# Side-chain swaps in a minibinder against a beta/gamma crystallin protein

Our target is a beta/gamma crystallin 'Greek key' domain-containing protein from Cyprinidae, possibly a single domain of it: MTQGSSHEVKLFERMEYGGQMMALVEDHPNVMDMSQTNQIFSCKVIGGNWLFFIQSNYKGRMYLIRPGEYTRFTEWGGLSARVVSIKRIINN

Our starting minibinder has 74 residues: GSPKELAENMPTNLYNAILLAAEAGKILEYADQIIDQIKEFKEFVKDSPELRKKAKALMKLLKKKIKEAEKAAQ

Co-folded model of the target and the binder:
């Protein structure tokens, strides 16, 4: 499943890639199903472009994120560390 | 994040959001959300003429990309 995926993002509980890490390769309407937190302080976008949303089911404020390393949520334009759903941006 | 940090990062992130959405062929799908977020930024920085100029430039760029996407869909 994860091998050969065009989309991959690593989400971290703390700034500077600290704490527990969660790696995603597909859309998640509620990331809390995989962890006990909706607080993502840093991330590494390994492949593909992604949308982060502050509510479940791809609702609320969204952030479009390209591949790169983000040491804190303000680097992807976040007002806080709250991220609850995550979706891939798949090109036409 | 602090108000200063937000004001410094929001223009670059909104600019990148517009370009990413356009590159993905998704500008029409995400336009309303991006418009709302540009309007929010504009209100956030209403006391800074320089930053309000950036907000206006972002809205102009987004409207250009929307128009291009609508024409390409004809």

Let's look at the site. The target's strands offer the nonpolar side chains of L51, M62 and L64. Its loops supply R61, R66 and L79, and a short helix carries T74 and W76. The binder lays its first and second helices across this surface.

Every complex here is a computed model, and every outcome is a prediction rather than a measurement. Each candidate is built on, and compared with, the best design so far, which we call the template.

## Q37V

We begin with Q37V, in binder helix 2, and the modelled interaction gets weaker. Q37 rests against target R61 and hydrogen-bonds to the backbone of M62. Valine is shorter and its side chain cannot make that bond, a likely explanation, although this candidate has no reliable placement to inspect.

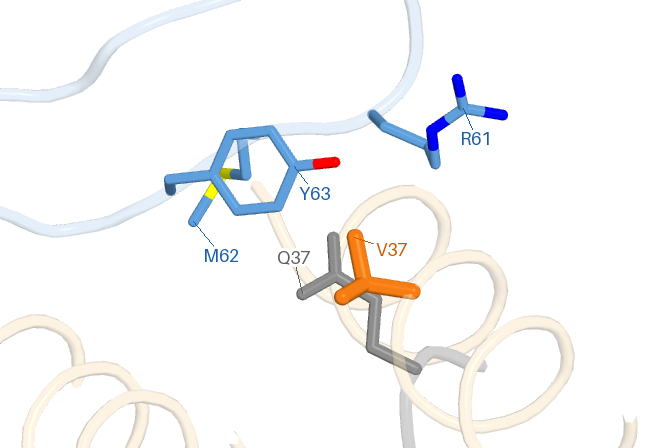
Q37V beside target R61, M62 and Y63, with the old side chain gray, the new one orange and target residues blue. Throughout, dashed lines are the polar contacts of just the one model drawn; some don't hold up in repeat predictions, and the text doesn't count them.

## A17K and E23L

Swapping A17K and E23L together in helix 1 gives a far poorer predicted binder. In the template, A17 sits against target L64, while E23 only grazes N91. The new complex is uncertain. A long, charged lysine may suit that leucine poorly, but we cannot separate the swaps.

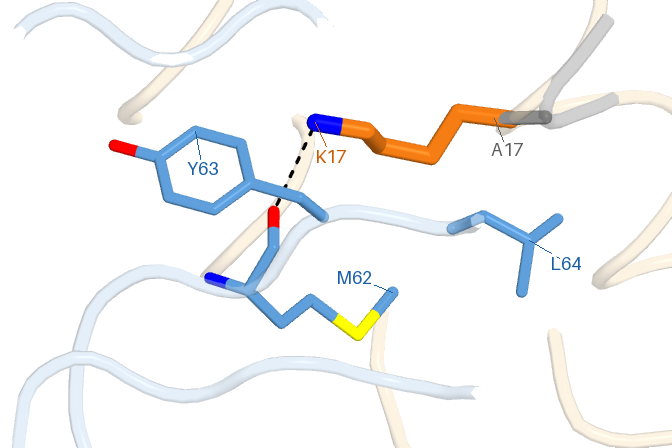
A17K with target M62, Y63 and L64.

## L20R and I34G

The pair L20R and I34G is expected to hurt. Binder L20, in helix 1, lies against target L64 and R66, and I34, in helix 2, brushes M62. No dependable arrangement emerges afterwards. Arginine might repel R66, glycine might loosen its helix, or both.

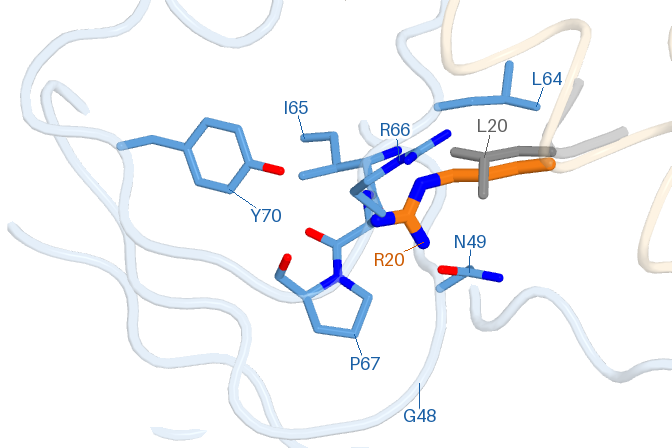
L20R laid onto the template's pose, near target N49, L64, I65 and R66.

## Y30F

Y30F, in helix 2, is predicted to be beneficial. The ring keeps its contacts with target L51 and M62 and adds L64, while binder Q33 picks up target R61. Removing the hydroxyl plausibly lets the ring settle into this nonpolar patch without burying a polar group. This candidate becomes our template.

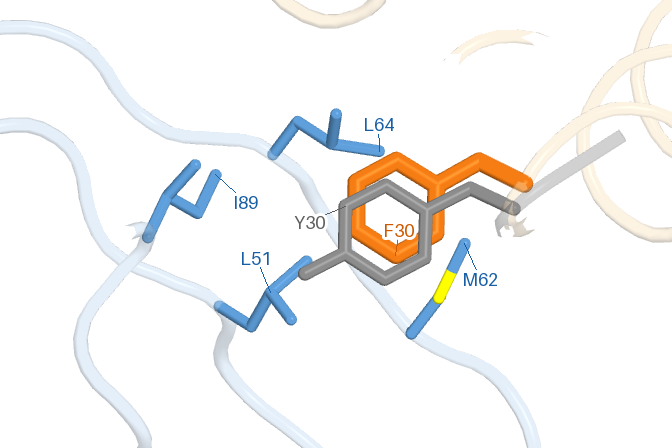
Y30F among target L51, M62, L64 and I89.

## E40Q

With E40Q, in helix 2, the modelled interaction gets much weaker. E40 forms a salt bridge with target R61, and the glutamine version cannot be placed with confidence. Notice that glutamine keeps roughly the shape while dropping the charge, which suggests that the charge is what matters.

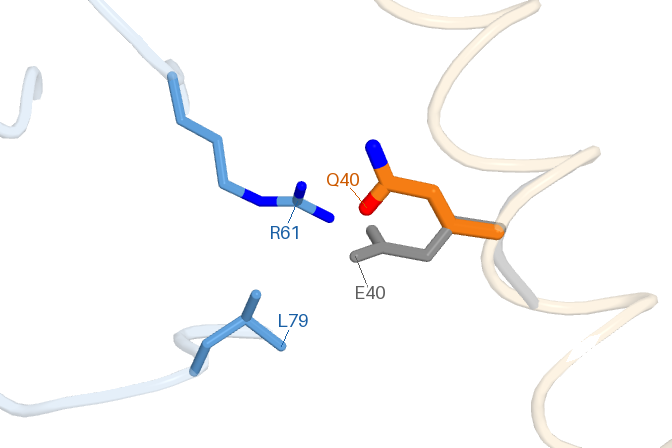
E40Q overlaid on the template's pose, with target R61 and L79.

## L20Y

L20Y is predicted to be strongly damaging. In this template, the leucine nestles among target N49, L64, I65, R66 and I89; tyrosine retains only L64 and R66. Elsewhere, binder E23 loses a salt bridge to R66, A17 leaves L64, and binder E5 approaches the like-charged target E75. The bulky ring seems to unseat helix 1, despite new contacts from binder M10.

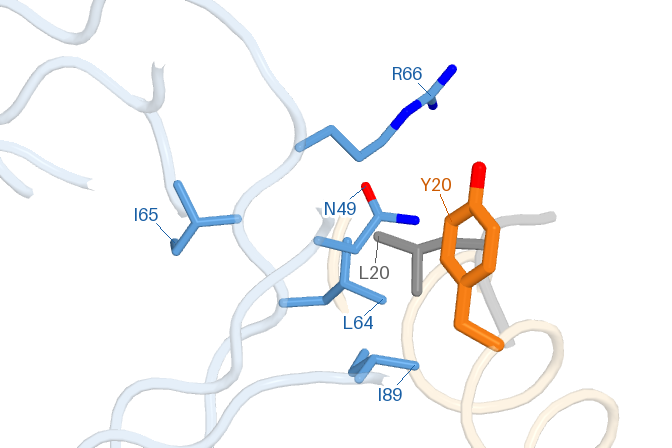
L20Y against target N49, L64, I65, R66 and I89.

## L6R

Near the start of helix 1, L6R makes a much poorer predicted binder. L6 meets target L79, leucine against leucine. Arginine presumably spoils that greasy contact with its charge, though the new geometry is too uncertain to tell us.

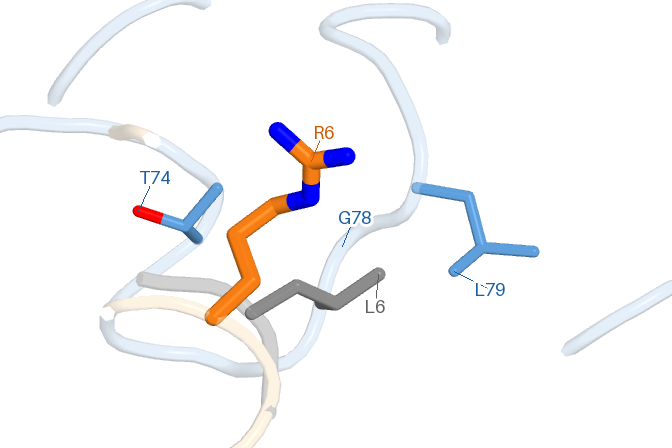
L6R superimposed on the template's pose, beside target T74, G78 and L79.

## L19K and L20M

Together, L19K and L20M are predicted to be highly deleterious. Binder L19 only skims target R66, whereas L20 fills the space around L64 and I89. We get no trustworthy complex. Lysine could repel R66, and flexible methionine could fit less snugly, but neither is tested alone.

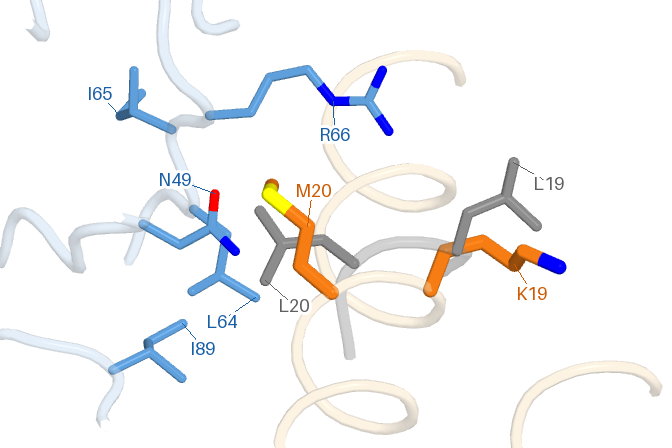
L20M and L19K with target N49, L64, I65, R66 and I89.

## E5A and L20E

Now we combine E5A and L20E, both in helix 1, and the modelled interaction gets much stronger. Binder E5 gives up its salt bridge to target R72 and its hydrogen bond to T74, and alanine makes no lasting contact. E20 still touches target L64 and now forms a salt bridge with R66.

The binder also shifts: its L6 moves from target L79 to G77, its M10 reaches both, and its A17 leaves L64. The new charge pair is an attractive explanation, but the gain belongs to the swaps jointly. Both join Y30F in the template.

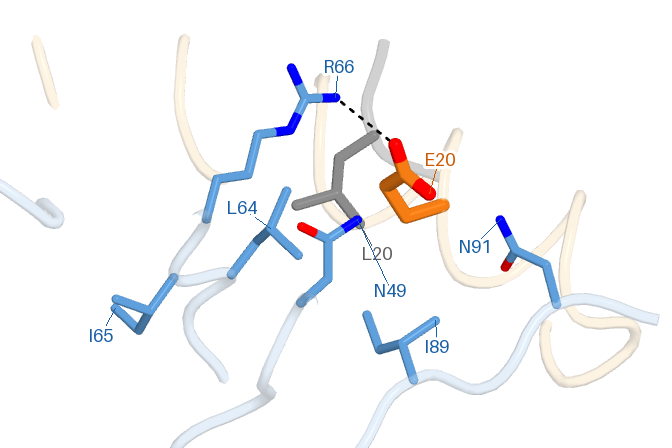
L20E near target N49, L64, R66, I89 and N91.

## E20V and F44M

E20V with F44M gives a poorer predicted binder. Valine touches target N49, L64 and I89 but cannot pair with the charge of R66. In helix 2, F44 leans on target L79, which methionine hardly reaches. Binder L6 and M10 also lose target G77. Either swap could contribute.

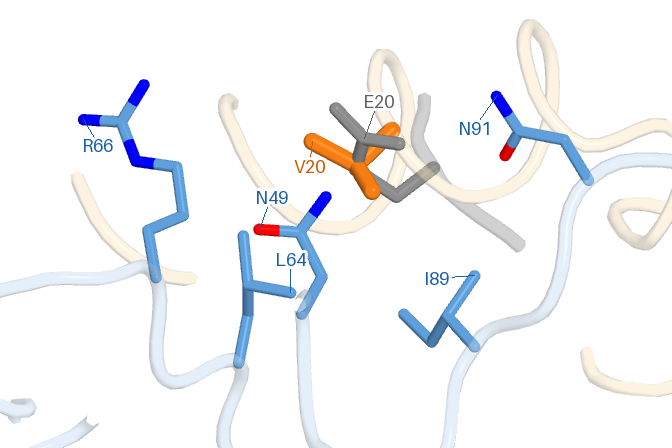
E20V beside target N49, L64, R66, I89 and N91.

## A24L and Q37Y

Combining A24L and Q37Y is expected to hurt badly. Binder A24, in helix 1, lightly touches the target loop from I89 to N92, and Q37 bonds to the backbone of M62. With no credible placement, we can only suspect crowding by the larger side chains or loss of that bond.

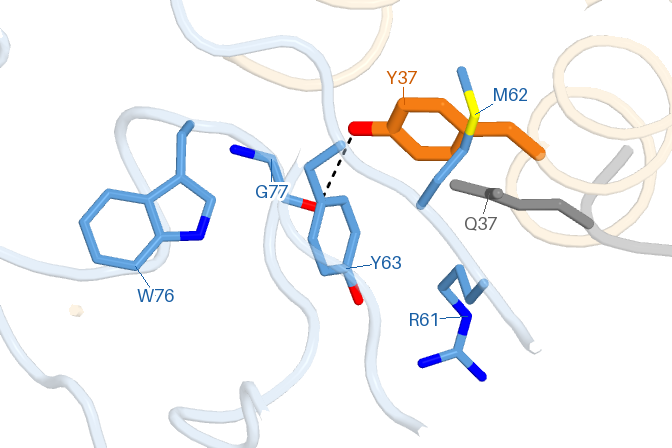
Q37Y with target R61, M62, Y63, W76 and G77.

## A24S

The modelled interaction gets weaker with A24S. Serine makes firmer contact with target N91 than alanine does, while binder N13 loses its packing against target L64. Serine's lower preference for helices may matter; the contacts alone offer no clear explanation.

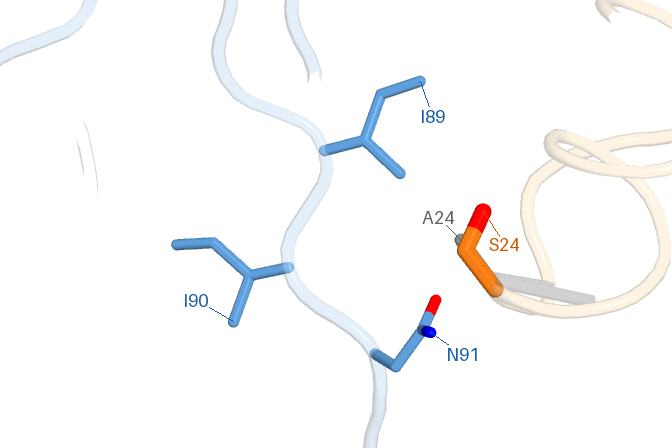
A24S next to target I89, I90 and N91.

## E40F

E40F is predicted to be severely damaging. Phenylalanine cannot keep the salt bridge to target R61, and the binder's position becomes uncertain. An aromatic ring can stack against arginine, but here that appears to be no substitute for a negative charge.

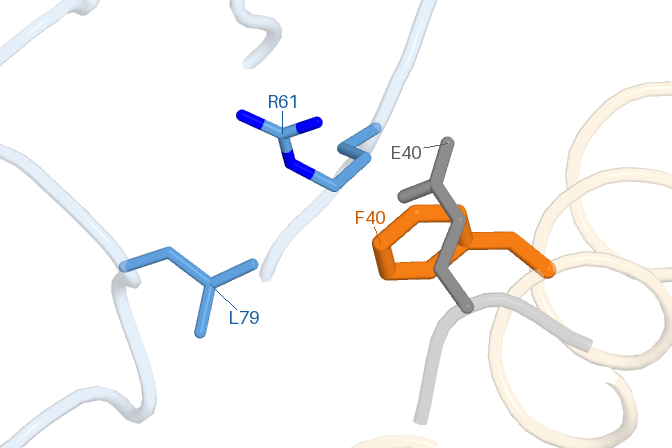
E40F beside target R61 and L79.

## E40Q on the current template

We meet E40Q again, now alongside E5A and L20E, and it is a far poorer predicted binder than the template. Once more, no convincing complex forms without the salt bridge to target R61. Having binder E20 available to pair with R66 apparently does not make this charge dispensable.

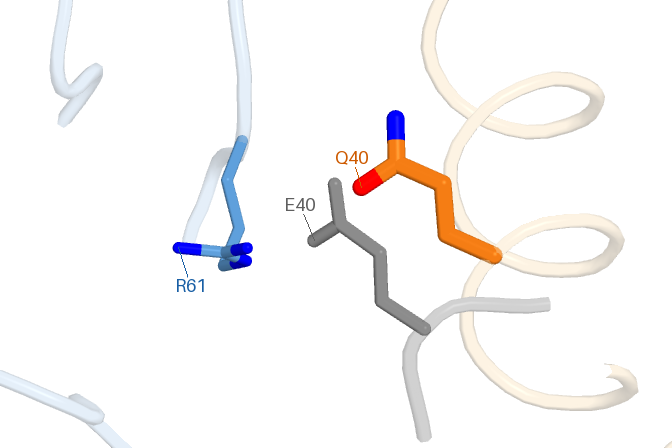
E40Q with target R61.

## F44M

On its own, F44M is predicted to be strongly deleterious. The contact with target L79 disappears, and binder L6 loses target T74 and G77. The ring may brace this end of the interface. Interestingly, the penalty is milder when E20V accompanies F44M, so these effects do not seem to be simple, separate costs, and we cannot blame valine for that pair's result.

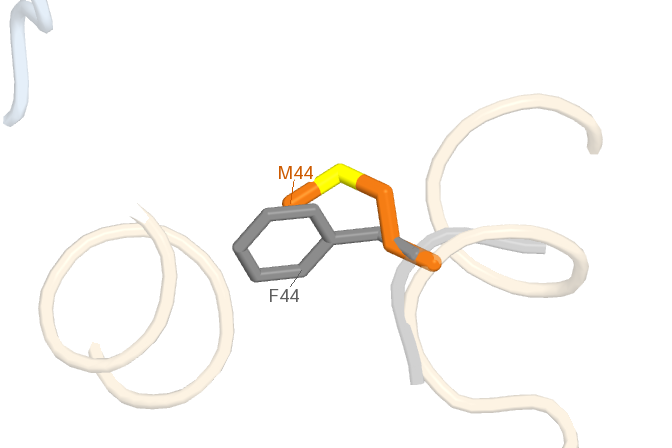
F44M, with the old binder laid onto the new pose and no target residue near enough to draw.

## A21L

A21L, in helix 1, is predicted to be advantageous. Alanine has no consistent target contact, whereas leucine reaches target L51, which binder F30 now relinquishes. The longer side chain probably covers nonpolar surface that alanine cannot reach. We carry A21L into the template.

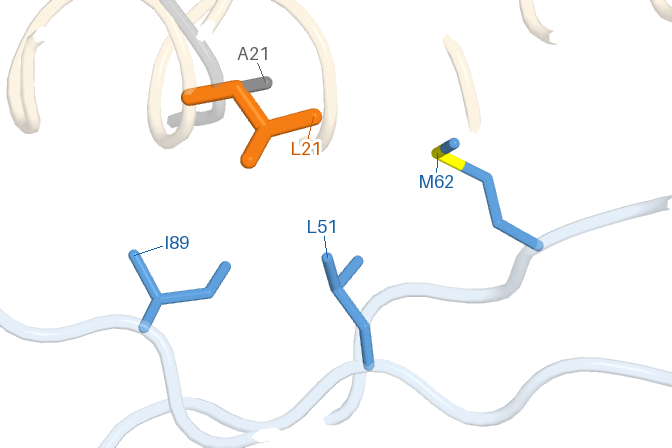
A21L among target L51, M62 and I89.

## Q33N

Q33N, in helix 2, is expected to hurt. Glutamine hydrogen-bonds to the backbone of target Y58 and G60 and lies along K59. Asparagine keeps the G60 bond and touches M62, but loses Y58 and K59, while binder L21 slides from target L51 to I89. The amide is the same, so the shorter reach is the likely cause.

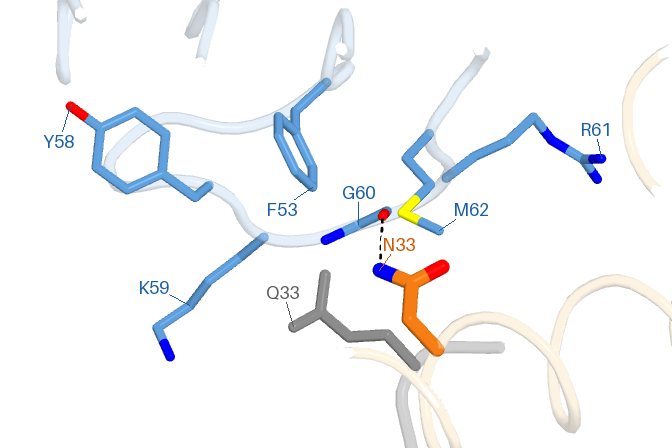
Q33N near target F53, Y58, K59, G60, R61 and M62.

## E5A, L20E, A21L and Y30F together

Our best design carries these four swaps and is a far better predicted binder than the start, with a confidently modelled interface: GSPKALAENMPTNLYNAILELAEAGKILEFADQIIDQIKEFKEFVKDSPELRKKAKALMKLLKKKIKEAEKAAQ

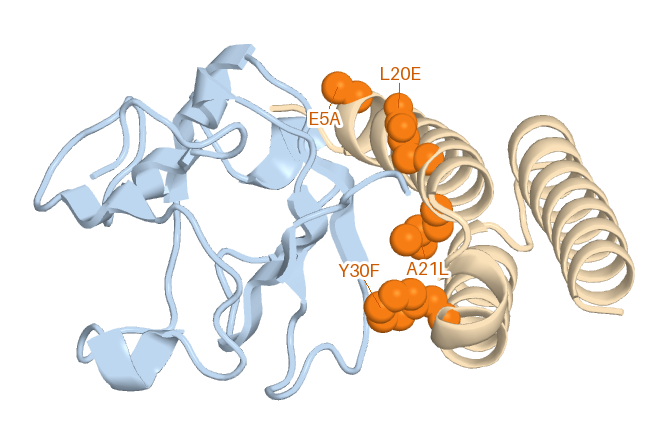
The whole final complex, with the target pale blue, the binder pale orange and the side chains changed by E5A, L20E, A21L and Y30F as orange spheres.

So what does this target want? The predictions favor glutamates facing its arginines: binder E40 against R61, and E20 against R66, though E20's benefit is seen only together with E5A. They favor nonpolar side chains over the strands, with binder L21 on L51, F30 on F53 and M62, and I34 on M62. Binder L6, M10 and the aromatic F44 cover the target's stretch from T74 to L79.

They also favor amides that reach the target's backbone, particularly the binder's glutamines at 33 and 37. Binder N9 and N13 make similar bonds, although no swap tests them.

In the binder, the predictions argue against neutralizing position 40, shortening 33 or 37, and placing tyrosine at 20, arginine at 6, serine at 24 or methionine at 44.